Biochemist: The target is a rhamnose mutarotase from Dikarya: MATPHAKRICQIIKLKPEAADEYKKIHAEVWPSVLAALENAHIVDYSINHYPPLQLLIATMKYTGDDYEGDMKKVAEVC

The starting nanobody, numbered sequentially like the target, is: QVQLVESGGGLVQAGGSLRLSCAASRSNFRTYKIGWYRQAPGKQRELVADIFTARSTYYADSVKGRFTIARDNAKNTAYLQMNSLKPEDTAVYYCNAIHPLLPFLDLWGQGTQVTVSS

The predicted pose of the binder on its target:
């Protein structure tokens, strides 16, 4: 019987300087609920880091579930 | 379950205008970056415009000065005003929403056809 295998995901997004204040506000408001939703969707080791000199957000995570599409629907429904 | 619904597409003559709408069925619409993409037959889907805040917008070079993206967070709706339309704008237009803290998770609508005749 095959065991589920993990996927590691890294994404990079540009964050324009004029959007930085709103981004920080959203981050402060929703981070706990985002983390809770990710835990329920089998996502661990989630981090999202802002590097202003290159205008980057860098998100990394590990997915340990076996129904990625179904788990991502759950995240989308609560976030 | 569908979370984004596009409308406003149709047939229009070159030089005409159309306004596309993207309606979301959720109360936290304001937290998302909303984008419009288009895909013509045989071509790759391309980003046309996006909006995070009223002052944080992007336009592809091919549409600058002709298209305007806007959002009304009270109505959970984003708009793409398309002026001075050209036959090259013919495509299926898709609405996209990306949560800024969950960039790997993006939501797509079903698309609306825009056809510009000469």
């Amino acid at each position: 019987m095959a065991t589920p295998h993990a996927k590691r995901i890294c994404q990079i997004i540009k964050l324009k300087p004029e959007a930085a204040d709103e981004y920080k506000k959203i981050h402060a408001e929703v981070w706990p609920s985002v983390l809770a939703a990710l835990e329920n969707a089998h996502i661990v080791d989630y981090s999202i880091n802002h590097y202003p000199p290159l205008q980057l957000l860098i998100a990394t995570m590990k997915y340990t579930g076996d129904d990625y599409e179904g788990d991502m629907k759950k995240v989308a429904e609560v976030c | 379950q569908v979370q984004l619904v596009e409308s406003g597409g149709g047939l229009v003559q070159a030089g005409g205008s159309l306004r596309l709408s993207c309606a979301a069925s959720r109360s936290n619409f304001r937290t998302y970056k909303i984008g419009w993409y288009r895909q013509a037959p045989g071509k790759q889907r391309e980003l046309v415009a996006d909006i995070f805040t009223a002052r944080s917008t992007y336009y592809a070079d091919s549409v600058k000065g002709r298209f305007t993206i806007a959002r009304d967070n009270a109505k959970n709706t984003a708009y793409l005003q398309m002026n001075s339309l050209k036959p090259e704008d013919t495509a299926v237009y898709y609405c996209n929403a990306i949560h800024p803290l969950l960039p790997f998770l993006d939501l797509w609508g079903q698309g609306t056809q825009v056809t510009v005749s000469s």

Structural biologist: All the structures and binding changes here are computed, not measured.

Biochemist: Round one is R55E/S56A/Y58D in CDR2. R55 grazes target E18, S56 rests on A19, and Y58 brushes K16. Would it improve our hit?

Structural biologist: Yes, a predicted improvement, so it becomes the template. E55 packs against target E18, A56 against E18 and A19, and D58 still brushes K16. A closer fit may help, but no single swap can be credited.

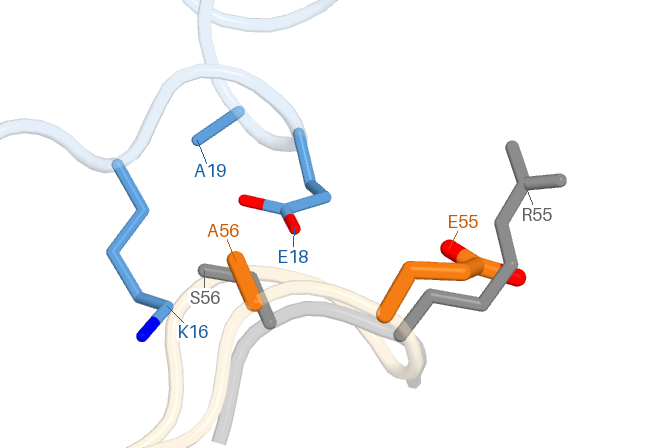
S56A and R55E near target K16, E18 and A19, with old side chains gray, new ones orange and target residues blue. These views use one predicted model apiece and draw its polar contacts as dashes; some don't hold up in repeat predictions, and the text doesn't count them.

Biochemist: Is binding lost with K33P/F52M/L102Q? K33 in CDR1 hydrogen-bonds to the target's K14 backbone, F52 in CDR2 covers L15, A19, Y23 and I26, and L102 in CDR3 meets V34, L38, V75 and C79.

Structural biologist: Yes, predicted binding declines sharply, and no reliable pose emerges. Disturbing two hydrophobic contact patches while adding a proline may be too much.

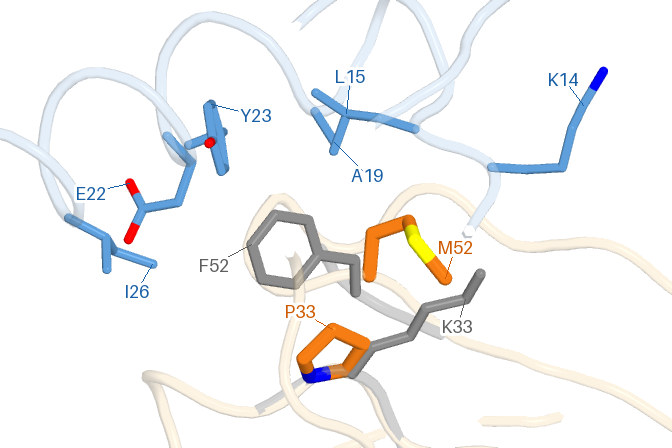
F52M and K33P laid onto the earlier design's pose, near target K14, A19, Y23 and I26.

Biochemist: Judge Y32S/F52I/F104Y. Y32 bonds to the target's C79 backbone, F52 covers the Y23 patch, and F104 in CDR3 lies against Q11, I43, Y46, M61 and M72. Does binding drop?

Structural biologist: Yes, it drops steeply in the prediction, again without a trustworthy pose. Losing the ring at binder position 52 is a suspect shared with round two.

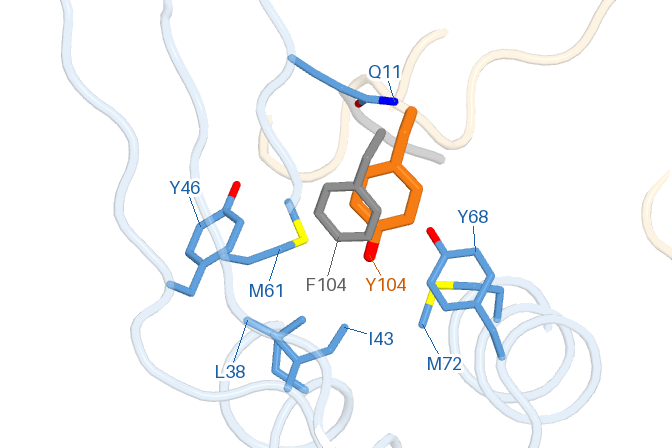
F104Y among target Q11, I43, Y46, M61 and M72.

Biochemist: Would T57V/D58N/L102V raise or lower binding? T57's backbone bonds to target K16, D58 grazes it, and L102 sits against V34 and L38.

Structural biologist: Lower it, the model says. V57 keeps the bond and N58 adds another to target K16, but V102 hardly reaches its neighbors. Valine may be too short.

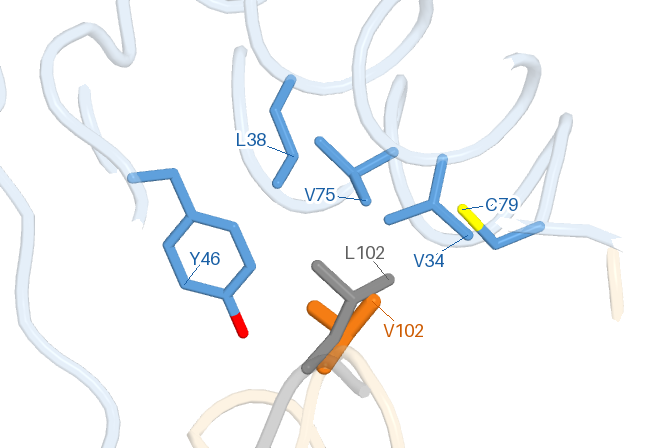
L102V beside target V34, L38, V75 and C79.

Biochemist: Does E55L/L102K reduce the hold? E55 leans on target E18, and L102 on that same hydrophobic patch.

Structural biologist: Yes, the predicted hold is greatly reduced. L55 only skims target E18. K102 touches V34 and bonds to C79's backbone but loses L38 and V75; a charge probably suits this greasy site poorly.

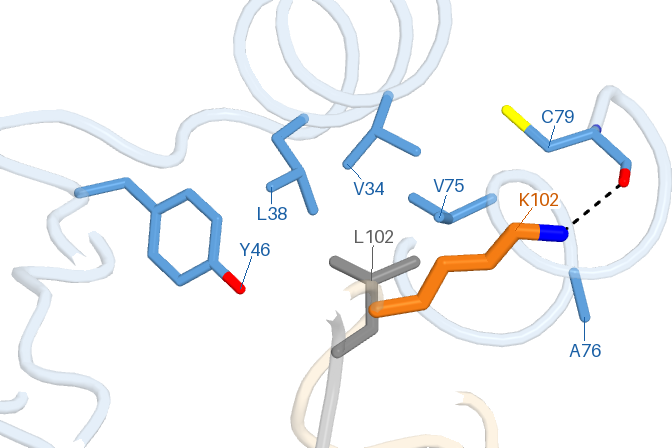
L102K beside target V34, L38, V75 and C79.

Biochemist: Would N28Y/F52H improve on the template? N28 in CDR1 bonds to the target's C79 backbone, and F52 spans L15 to I26.

Structural biologist: No, a predicted setback. Y28 finds no lasting contact, and the smaller, more polar H52 keeps only target A19. Either loss could matter.

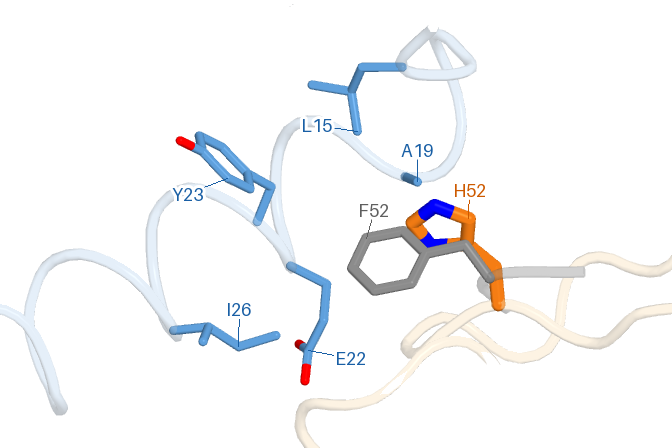
F52H facing target L15, A19, Y23 and I26.

Biochemist: Is binding lost with L101M/F104G in CDR3? L101 touches target Y23, H27 and V34 and bonds through its backbone to Y46; F104 lies against Q11, M61 and their neighbors.

Structural biologist: No, it's preserved in the model, and the template stays. G104 makes little contact, while M101 keeps the bond and trades target V34 for V30, W31 and I48. That may offset the missing ring.

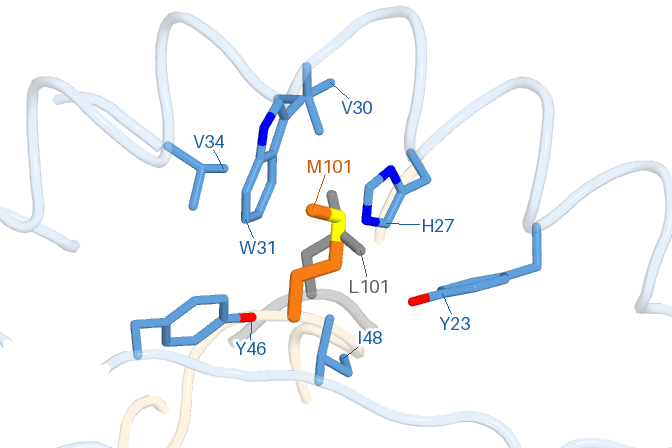
L101M among target Y23, H27, V30, W31 and I48.

Biochemist: Judge T53R, in CDR2, where threonine rests on target E22. Does binding drop?

Structural biologist: Yes, predicted binding drops, although R53 forms a salt bridge with target E22 and reaches I26. Binder E55 loses its packing on target E18, but the contacts don't fully explain this.

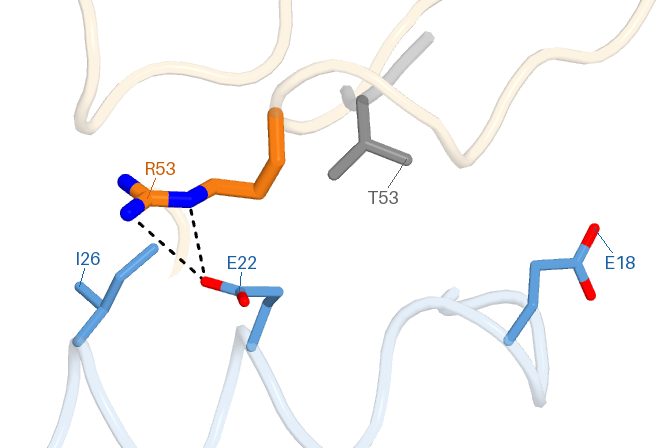
T53R near target E18, E22 and I26.

Biochemist: Would K33I/A54P raise or lower binding? K33 bonds to the target's K14 backbone; A54 in CDR2 has no stable contact.

Structural biologist: Raise it, by the prediction, making this the template. I33 gives up the bond and just grazes target I13, while P54 makes no steady contact. The contacts offer no explanation; perhaps proline stiffens the loop.

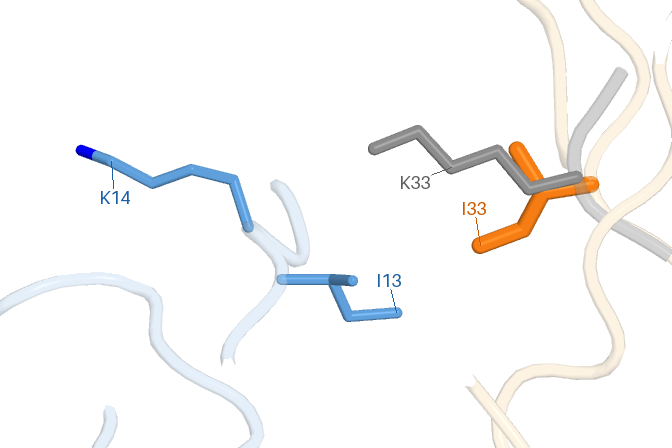
K33I beside target I13 and K14.

Biochemist: Does T53N, replacing the threonine against target E22, reduce the hold?

Structural biologist: No, the predicted hold is essentially unaffected, so T53 stays. N53 still meets target E22 and bonds to E18's backbone, while binder F52 loses target L15. Compact polar residues seem to fit better here than arginine.

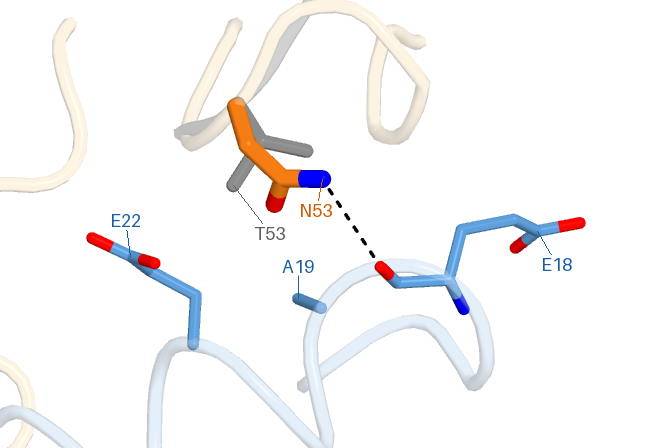
T53N near target E18, A19 and E22.

Biochemist: Would R26M in CDR1 improve our hit? The arginine bonds to the target backbone at A76 and E77.

Structural biologist: No, it's computed as a lateral change and isn't kept. M26 has no steady partner, suggesting those bonds contribute little.

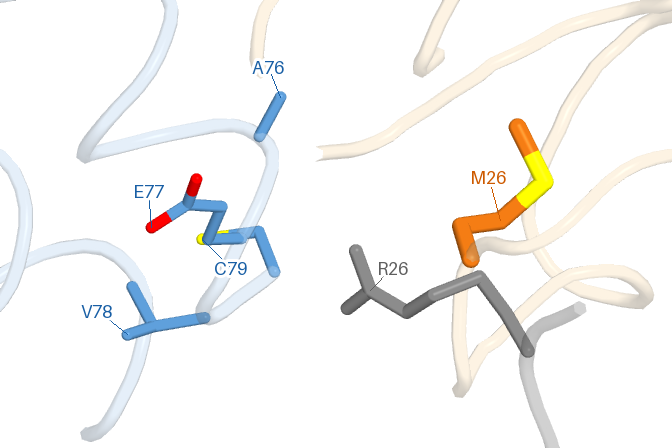
R26M near target A76, E77 and C79.

Biochemist: Is binding lost with Y32G/P100S? Y32 bonds to the target's C79 backbone, and P100 in CDR3 sits on Y23.

Structural biologist: Yes, modelled binding declines. G32 loses contact, CDR1's bonds rearrange, and S100 merely skims target Y23, I26 and V30. Serine may be too small and polar, though the glycine could also be responsible.

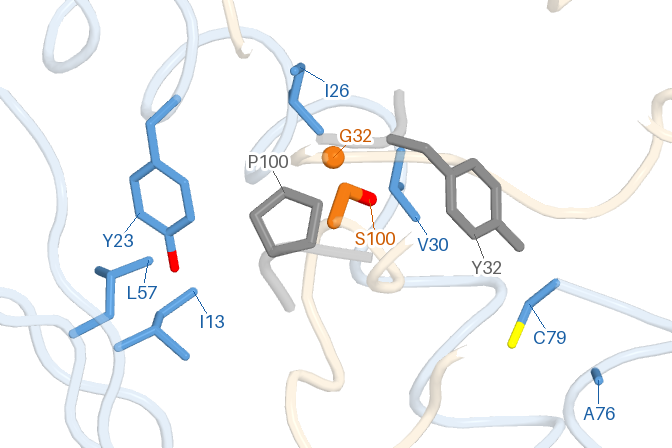
P100S and Y32G with target Y23, I26, V30 and C79.

Biochemist: Judge P100V, replacing that proline on target Y23. Does binding drop?

Structural biologist: No, it climbs in the prediction, and this becomes the template. V100 covers target Y23 and I26, while binder I98, L101 and L102 pick up target I13, V30 and Y46, respectively. Better hydrophobic packing apparently outweighs the hydrogen bonds lost by binder R26 and N28.

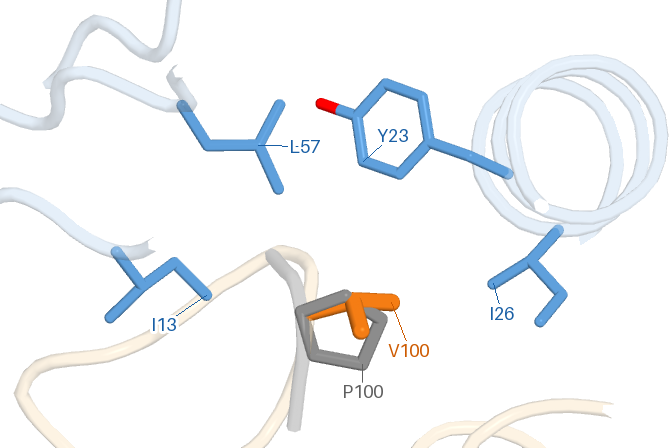
P100V near target I13, Y23, I26 and L57.

Biochemist: Would R26S/Y32W/I98Y raise or lower binding? R26 now forms a salt bridge with target E77, Y32 grazes C79, and I98 in CDR3 touches I13.

Structural biologist: Lower it, according to the model. S26 loses contact, W32 brushes target A76 and C79, and Y98 keeps I13. Binder L101 loses target V30 and V34, so the bulkier rings may be shifting CDR3.

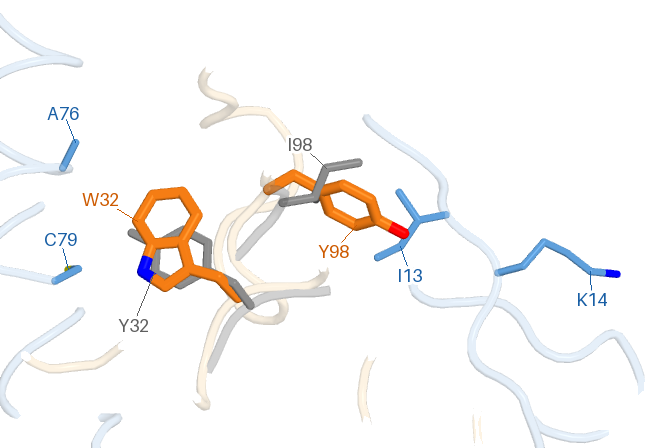
I98Y and Y32W near target I13, K14, A76 and C79.

Biochemist: Does F52W reduce the hold? F52 now touches target L15, A19, E22, Y23 and I26.

Structural biologist: Yes, the computed hold is reduced. W52 loses target E22 and I26, despite being larger. With this swap isolated, the site appears to prefer phenylalanine's shape.

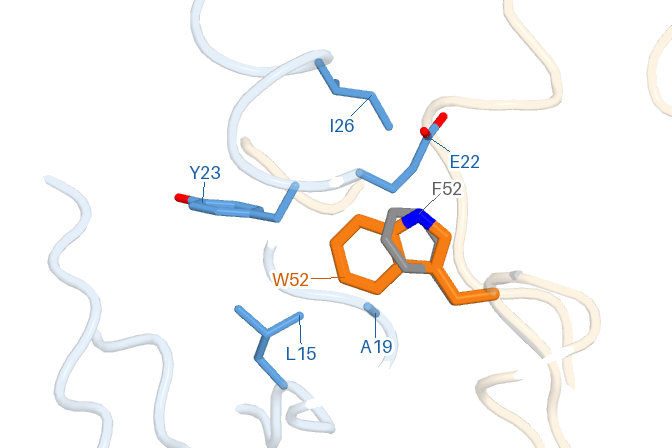
F52W against target L15, A19, E22, Y23 and I26.

Biochemist: Would R26A, replacing the arginine paired with target E77, improve our hit?

Structural biologist: No, a lateral change in the prediction, so R26 stays. A26 has no stable contact; as with methionine, the arginine seems dispensable.

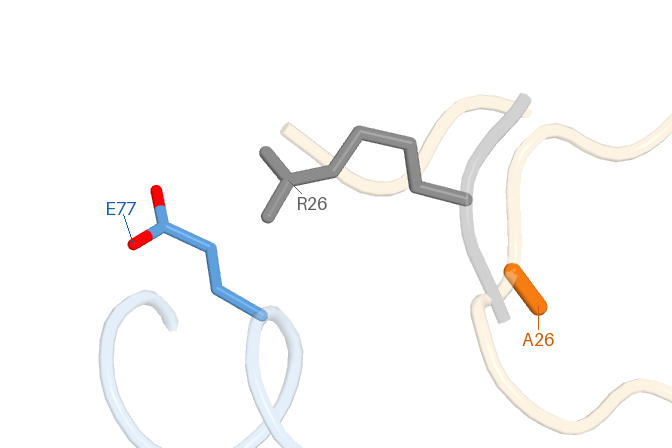
R26A near target E77.

Biochemist: Is binding lost with R30E in CDR1? R30 forms salt bridges with target E22 and E29 and touches I26.

Structural biologist: No, predicted binding is preserved, and the template stands. E30 only grazes target I26, while binder N28 regains its bond to target C79. The bridges may be worth little, or gains elsewhere may compensate.

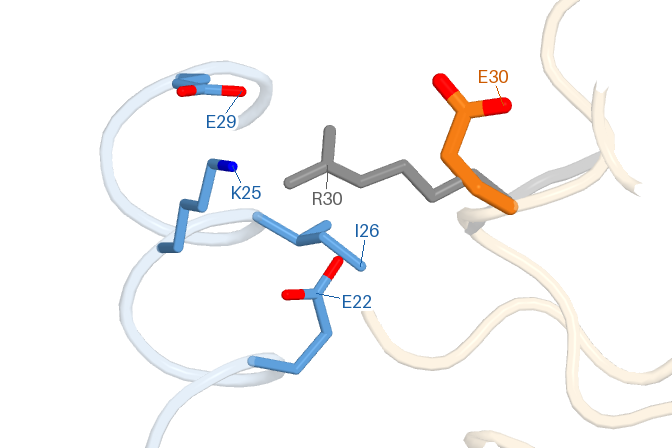
R30E near target E22, K25, I26 and E29.

Biochemist: Which design comes out best?

Structural biologist: The one carrying K33I/A54P/R55E/S56A/Y58D/P100V, predicted to bind far better than the start, with a confidently modelled interface: QVQLVESGGGLVQAGGSLRLSCAASRSNFRTYIIGWYRQAPGKQRELVADIFTPEATDYADSVKGRFTIARDNAKNTAYLQMNSLKPEDTAVYYCNAIHVLLPFLDLWGQGTQVTVSS

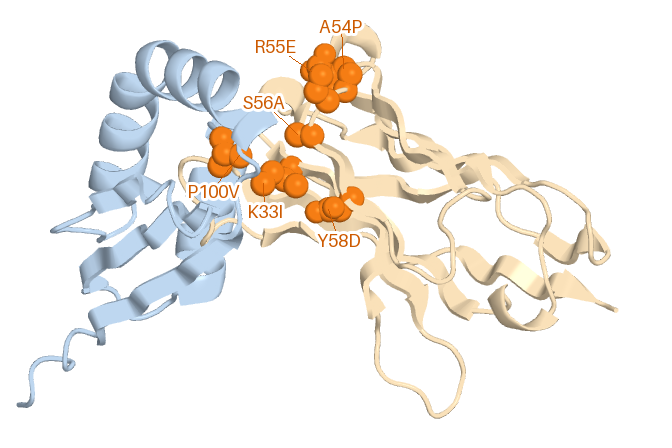
The final complex, target pale blue and binder pale orange, with side chains that differ from the start as orange spheres.

Biochemist: What does this target want from a binder?

Structural biologist: The predictions favor well-fitted hydrophobic side chains: phenylalanine at binder 52 and valine at 100 against target Y23 and I26, and probably leucine at 102 against V34 and L38. Binder L101 packs near target H27 and bonds to Y46, while P103 and F104 cover the strands around Q11 and A59, although methionine at 101 with glycine at 104 is tolerated. The other retained swaps are supported only as groups.

They argue against tryptophan at binder 52, arginine at 53 and, less certainly, shorter, polar or charged residues at 102. Salt bridges count for little in these predictions: removing them at binder 26 or 30 changes little, and adding one at 53 brings no benefit.